Side-chain preferences at an antibody interface with a Rhodococcus sigma factor domain

A phenylalanine on one of the target's helices, surrounded by leucines and alanines, offers a binder a broad nonpolar surface. The target is an RNA polymerase sigma factor 70 region 4 type 2 domain-containing protein from Rhodococcus, possibly represented here by one domain. The binder is an antibody Fv. All structures and outcomes are model predictions, and experiments might show otherwise.

Target: MQVDSCRSAVLEAVEALPALERETLALVFYRGMSCDEVAATMKTTVDVVRDRLHVGARTLLAGVGGRL

Starting Fv: VH: QVQLVQSGAEVKKPGSSVKVSCKASGGSSSGYATSWVRQAPGQGLEWMGWIIPLLDVENYAQKFQGRVIITADESSNTAYMELNSLKSEDTAVYYCAKGRVRLSVTGGFLFSEPASIWGQGTMVTVSS VL: DIVLTQTPLSLPVSLGDQASISCRSSQSLLDRNGNNNLHWYLQKPGQSPKLLIYKVSNRFSGVPDRFSGSGSGTDFTLKISRVEAEDLGVYFCSQNLFLFRFTFGAGTKLELK

The two are predicted to dock like this:
């Protein structure tokens, strides 16, 4: 297992995320907020929240191991 | 408290397909990975794949790649597993199970908590 | 895929015995937060699997303290200090490192002598 290599790639991917995508991921997956709550907090729509989640998560997942 | 209820038992012929449903109730299951795990009679547990509907991503065990399709309908809070080209060896109980997806404290990676919510299982029998 | 090897596959006991089950991983289960992503499930006859222990040593809600887990890296152990009738069934170790492909050990059947 290339743990150190995977860790380095993940750290770089998170740092490269745009701020809105990073914040959205944190509110949902670290803070446990619903998409409705995040939309209200970030003063946007649920559709925009979902789009930010999709972009952010796919970037993080693509940065680790080349697979899901 | 989230509960998972699966569709009823199925009897299928070889070469056909089966689609098993898994409906979540009693709370939000947003932010969960839903896995499908099967167990042939007298055998162990075999992971088939997972879906994270909120992220629109899925992953499959290599053994099932190309034969299994895992989907979710967020409006009905229901996940589905479809297994194609059934063989007698596919006779098993099929479980859905949910684990919460989390982001590390550092924001460095996504991970799943181990599945703590399990459906009751769906028996699928494949026979001529 | 990460292979999990459980021993023994069958463990006959008397009620009140101590029981010990081993799980060995083909590669380290340590993540970047310092957690080993090895978990234990119990499946009683006719039931769905139930989570017992997560991240090596953490008892899931409602799990009695006679269950304990230990280990790191590739070698892990589940212990039951005094086996009760309700503990009989099949124990599986499981890993879910990095949202990759999850795997299970083959199971250890805890049964009466």

Numbering is sequential along each chain. Binder residues are marked VH or VL, and unmarked residues are the target's. Initially, VH L54, L55, V101, L103 and L110 gather around F29, while VH E74 forms a salt bridge with R50. Each mutant is built from and compared with the template, the best design so far.

(1) I would call VH L54→Q/R100→S a loser for predicted binding. VH L54, in CDR-H2, rests against F29, C35 and L53, whereas VH R100, in CDR-H3, only grazes G32. The mutant cannot be placed reliably. A polar amide may suit the leucine's nonpolar surroundings poorly, though the substitutions are not separated.

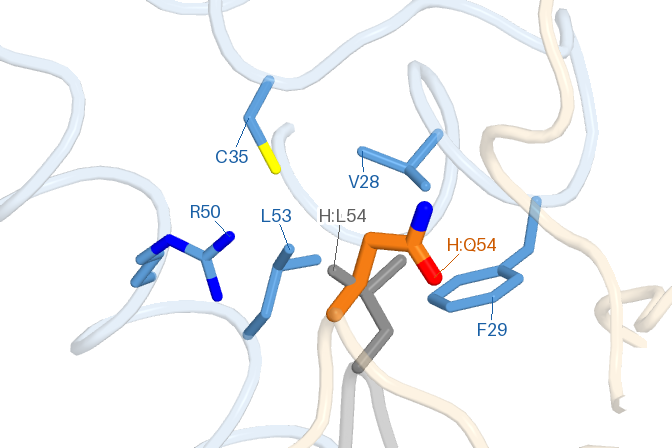
VH L54→Q near F29, C35 and L53, with the old side chain gray, the new one orange and the target's residues blue. Here and below, any dashes link polar atoms that lie close in one sampled model; a bond that most other predictions lack is treated as absent in the text.

(2) After VH L55→I/VL F100→E, predicted affinity is about level with the template's, which is retained. Isoleucine, similar in size and character to leucine, preserves the CDR-H2 contacts with F29, L53 and A57. It adds a backbone hydrogen bond to R58, while VH D56 loses contact with H54. VL position 100 merely brushes the target's C-terminus with either residue.

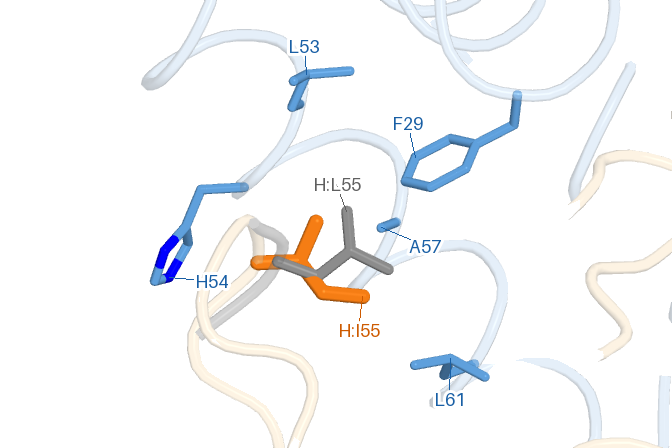
VH L55→I beside F29, L53 and A57.

(3) The modelled interaction of VH P53→A/VL R32→L gains strength, and this mutant becomes the template. VL R32, in CDR-L1, lies against the like-charged R7; the leucine instead meets V10 and L11. Exchanging repulsion for nonpolar contact plausibly helps. VH position 53 makes no steady contact either way, but alanine could contribute by altering its loop. The pose shifts, bringing VL I2 and Q27 to V3 and parting VH L54 from C35.

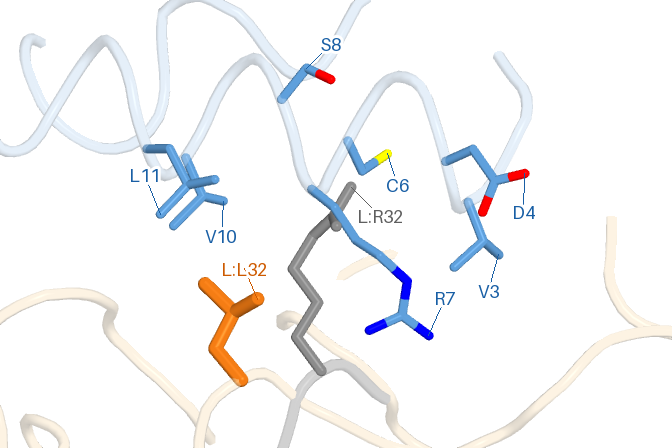
VL R32→L with R7, V10 and L11.

(4) VH L55→D/V57→Y is a heavy loser for predicted binding. VH L55 covers F29, L53 and A57, while VH V57 lightly touches R58 and L61. No dependable pose emerges. Burying a carboxylate on that nonpolar patch is probably costly, although the bulky tyrosine may share the blame.

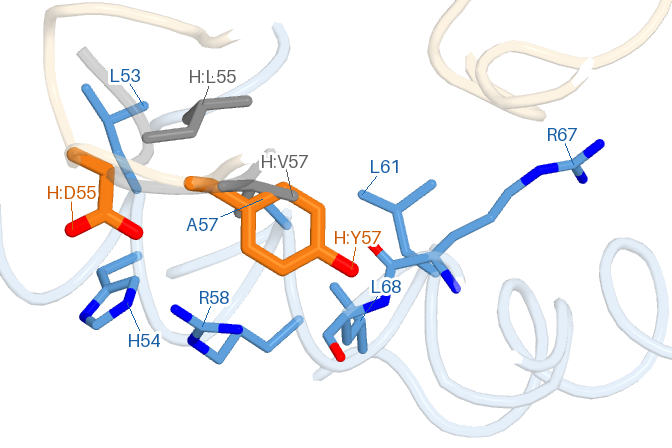
VH L55→D/V57→Y overlaid on the earlier pose, near L53, A57, R58 and L61.

(5) After VH L54→P/L110→F, predicted affinity falls far below the template's. Both leucines contact F29, with VH L54 also reaching L53 and VH L110, in CDR-H3, reaching A57 and L60. The mutant's placement is uncertain. Proline may distort CDR-H2, or the rigid phenyl ring may fit poorly between the target's helices.

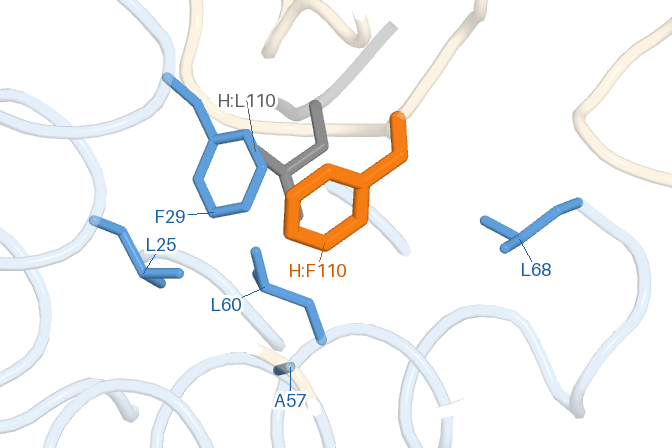
VH L110→F among F29, A57 and L60.

(6) The modelled interaction of VH V101→I keeps roughly the template's strength. Both residues lean on F29, and the extra carbon finds no new partner. The template keeps valine.

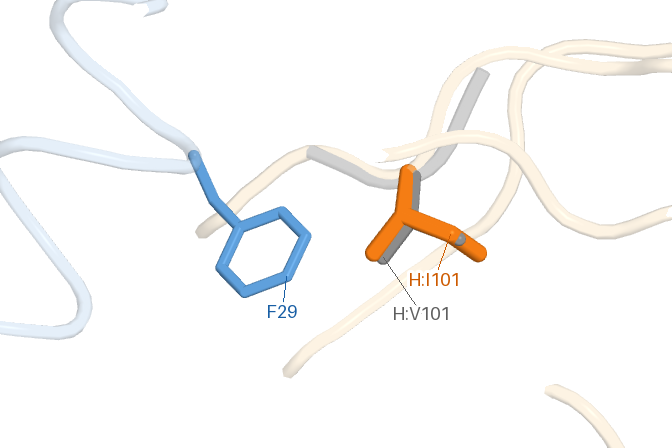
VH V101→I next to F29.

(7) I would call VL F98→Y a winner for predicted binding, and it joins the template. This CDR-L3 ring moves from R7 to V64, while VH L110 loses contact with L60 and VL I2 with V3. The added hydroxyl has no evident hydrogen-bond partner on the target, so the contacts do not explain the gain.

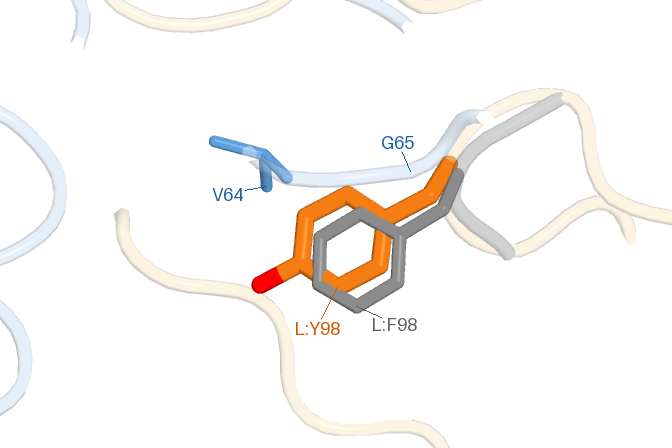
VL F98→Y near V64 and G65, with the old binder overlaid on the new pose.

(8) After VH G108→K, predicted affinity stays near that of the template, which keeps glycine. That CDR-H3 glycine skims V10, V14, L60 and V64. Lysine lies along L11 and V14, and VL Y98 picks up C6. There is evidently room for a side chain, but a charge near nonpolar residues may offset the added contact.

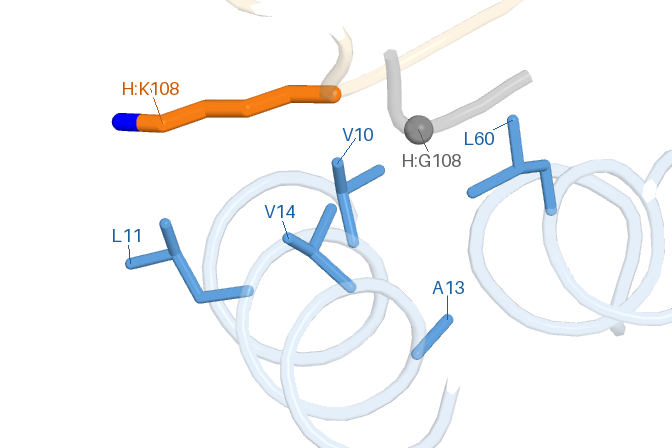
VH G108→K beside L11 and V14.

(9) The modelled interaction of VH L54→A/L110→I loses much of the template's strength. The leucines flank F29, one also touching L53 and the other A57, and their replacement leaves no trustworthy pose. Alanine offers less surface and isoleucine branches closer to the backbone, so either could spoil the fit despite remaining nonpolar.

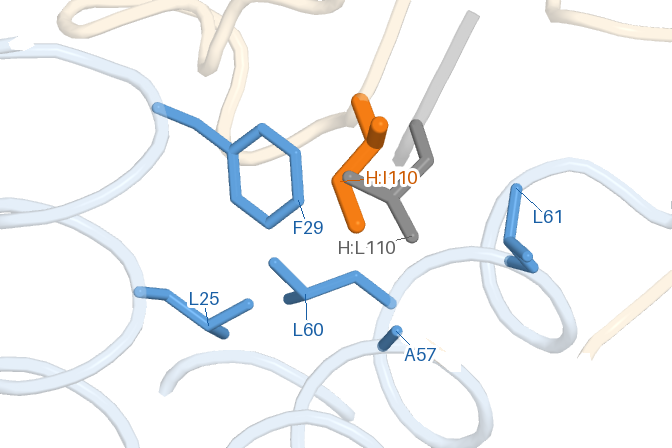
VH L110→I near F29, A57 and L60.

(10) VL Y98→V is a loser for predicted binding. The tyrosine rests on V64, whereas the valine mutant cannot be positioned with confidence. A short, branched side chain probably cannot match the reach of an aromatic ring.

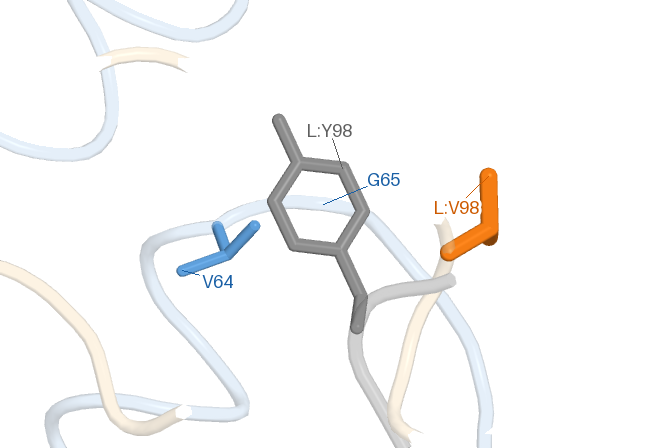
VL Y98→V near V64 and G65.

(11) After VH G107→F/VL Y98→N, predicted affinity drops below the template's. VH G107, in CDR-H3, only skirts V14, L17 and L60; the phenylalanine lies against R7 instead, and VH V105 gains contact with Y30. The asparagine gives up V64 and finds no steady partner. This fits a preference for a ring at VL position 98, though losing the flexible glycine may also matter.

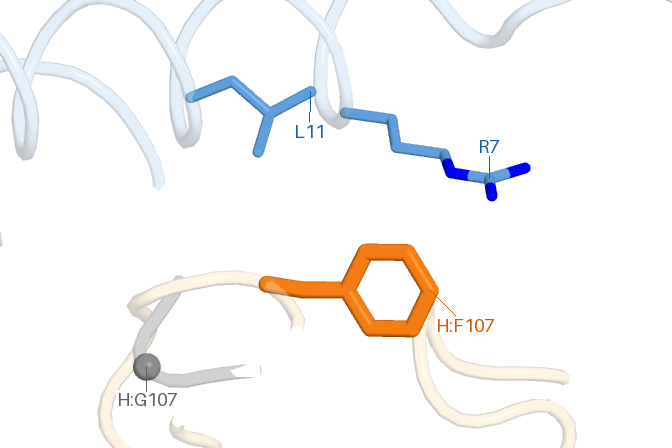
VH G107→F near R7 and L11, with the old binder overlaid on the new pose.

(12) The modelled interaction of VH L110→Q is far weaker than the template's. Leucine sits against F29 and A57, and glutamine yields no reliable pose. This lone substitution shows that the position matters. Together with the phenylalanine and isoleucine mutants, it suggests a need for both leucine's nonpolar character and its shape.

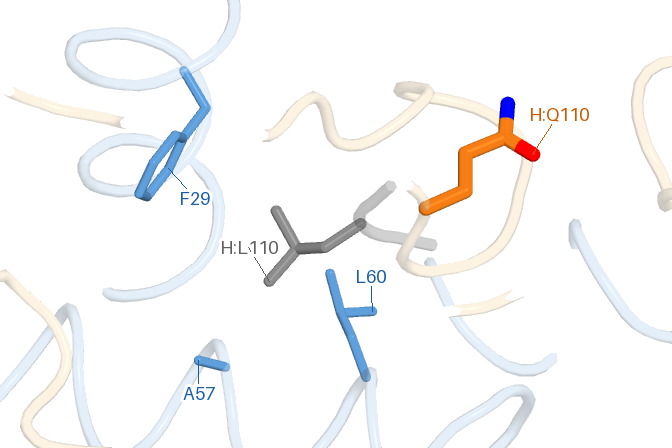
VH L110→Q overlaid on the earlier pose, near F29, A57 and L60.

(13) I would call VH L55→W/R100→L a heavy loser for predicted binding. VH R100 is marginal to the interface, at G32, but VH L55 nestles among F29, L53 and A57. The mutant's pose is unresolved. Tryptophan may be too large where isoleucine fits, although the arginine could have a structural role.

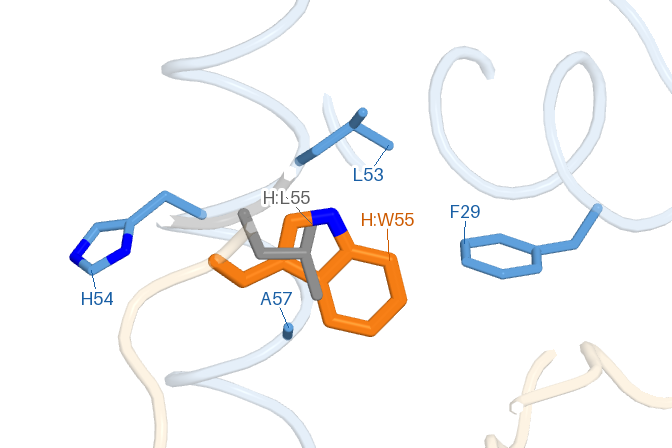
VH L55→W among F29, L53, H54 and A57.

(14) After VL L99→I/R101→F, predicted affinity falls steeply, and no credible pose remains. In the template, VL L99 just reaches L61 and VL R101 has no steady target contact. Such sparse contacts do not explain the loss; a change in the shape of CDR-L3 is one possibility.

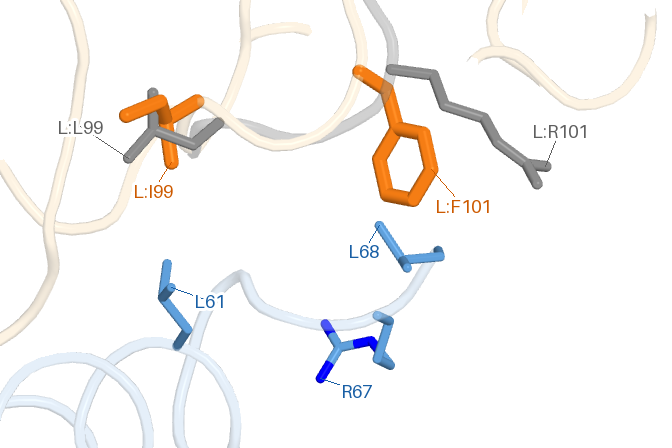
VL L99→I/R101→F overlaid on the earlier pose, near L61, R67 and L68.

(15) The modelled interaction of VH G31→R/G108→F gains greatly in strength, making this mutant the template. Both glycines touch the target only faintly. The arginine, in CDR-H1, hydrogen-bonds to the backbone of V28 and M33, while the phenylalanine settles among L17, R22, L25, A26 and Y30. As the pose shifts, VH L55 and D56 gain backbone hydrogen bonds to H54, and VH V57 meets A57. The ring appears to fill a largely nonpolar pocket that the earlier lysine does not occupy, but neither substitution can be credited alone.

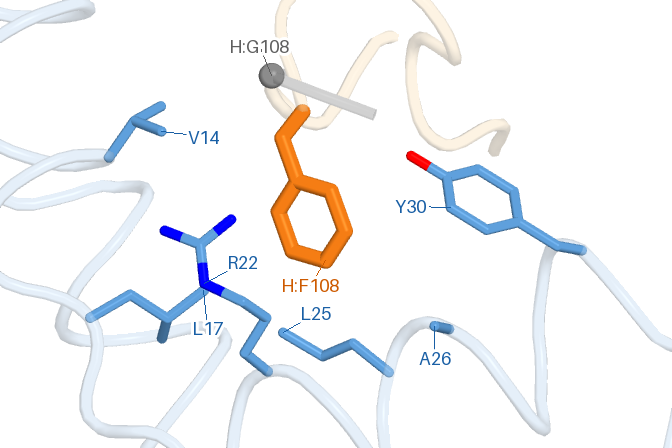
VH G108→F among L17, R22, L25, A26 and Y30, with the old binder overlaid on the new pose.

(16) VH L54→E/L55→S is a heavy loser for predicted binding. VH L54 contacts L53 and makes a backbone hydrogen bond to R50; glutamate only grazes these residues and C35, forming no salt bridge. Serine keeps L53 and the H54 hydrogen bond but releases F29 and A57. VH R31 rearranges, VH V57 leaves L61, and VH S104 loses its hydrogen bond to Y30. The loss of nonpolar cover is the likely cause.

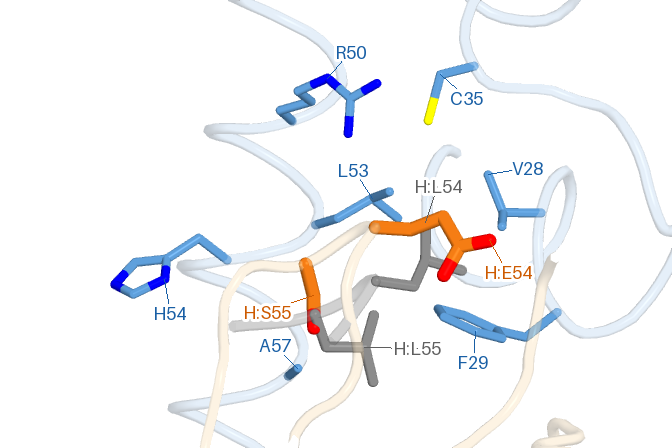
VH L54→E/L55→S near F29, R50, L53 and A57.

The best design is mutant 15, which carries VH G31→R/P53→A/G108→F and VL R32→L/F98→Y. Its interface is modelled with confidence, and it is predicted to bind far better than the starting Fv.

Final Fv: VH: QVQLVQSGAEVKKPGSSVKVSCKASGGSSSRYATSWVRQAPGQGLEWMGWIIALLDVENYAQKFQGRVIITADESSNTAYMELNSLKSEDTAVYYCAKGRVRLSVTGFFLFSEPASIWGQGTMVTVSS VL: DIVLTQTPLSLPVSLGDQASISCRSSQSLLDLNGNNNLHWYLQKPGQSPKLLIYKVSNRFSGVPDRFSGSGSGTDFTLKISRVEAEDLGVYFCSQNLYLFRFTFGAGTKLELK

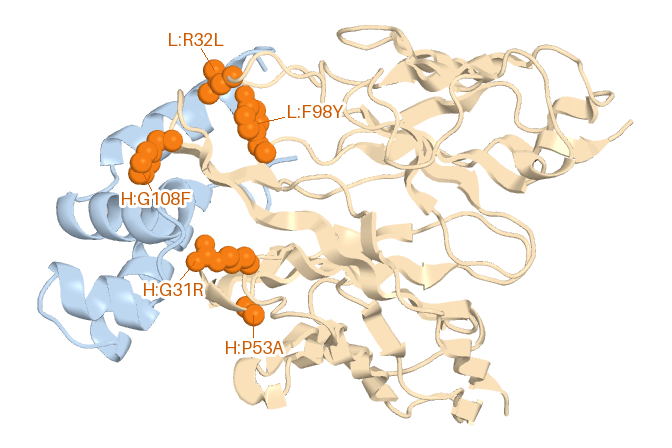
The final complex, with the target pale blue, the binder pale orange and side chains that differ from the start as orange spheres.

The predictions favor a close, nonpolar fit around F29 and the neighbouring L53 and A57. They support leucine at VH 54 and 110, leucine or isoleucine at VH 55, and valine or isoleucine at VH 101, with the evidence clearest for VH 110. They also favor phenylalanine at VH 108, facing L25 and Y30, together with arginine at VH 31 to hydrogen-bond to the target's backbone. Near V10 and L11, the preferred residues are leucine at VL 32, introduced alongside alanine at VH 53, and tyrosine at VL 98, which finally rests on V10. The modelled outcomes argue against polar, charged or differently sized replacements for the central leucines, against losing the ring at VL 98 and, more tentatively, against a positive charge facing R7.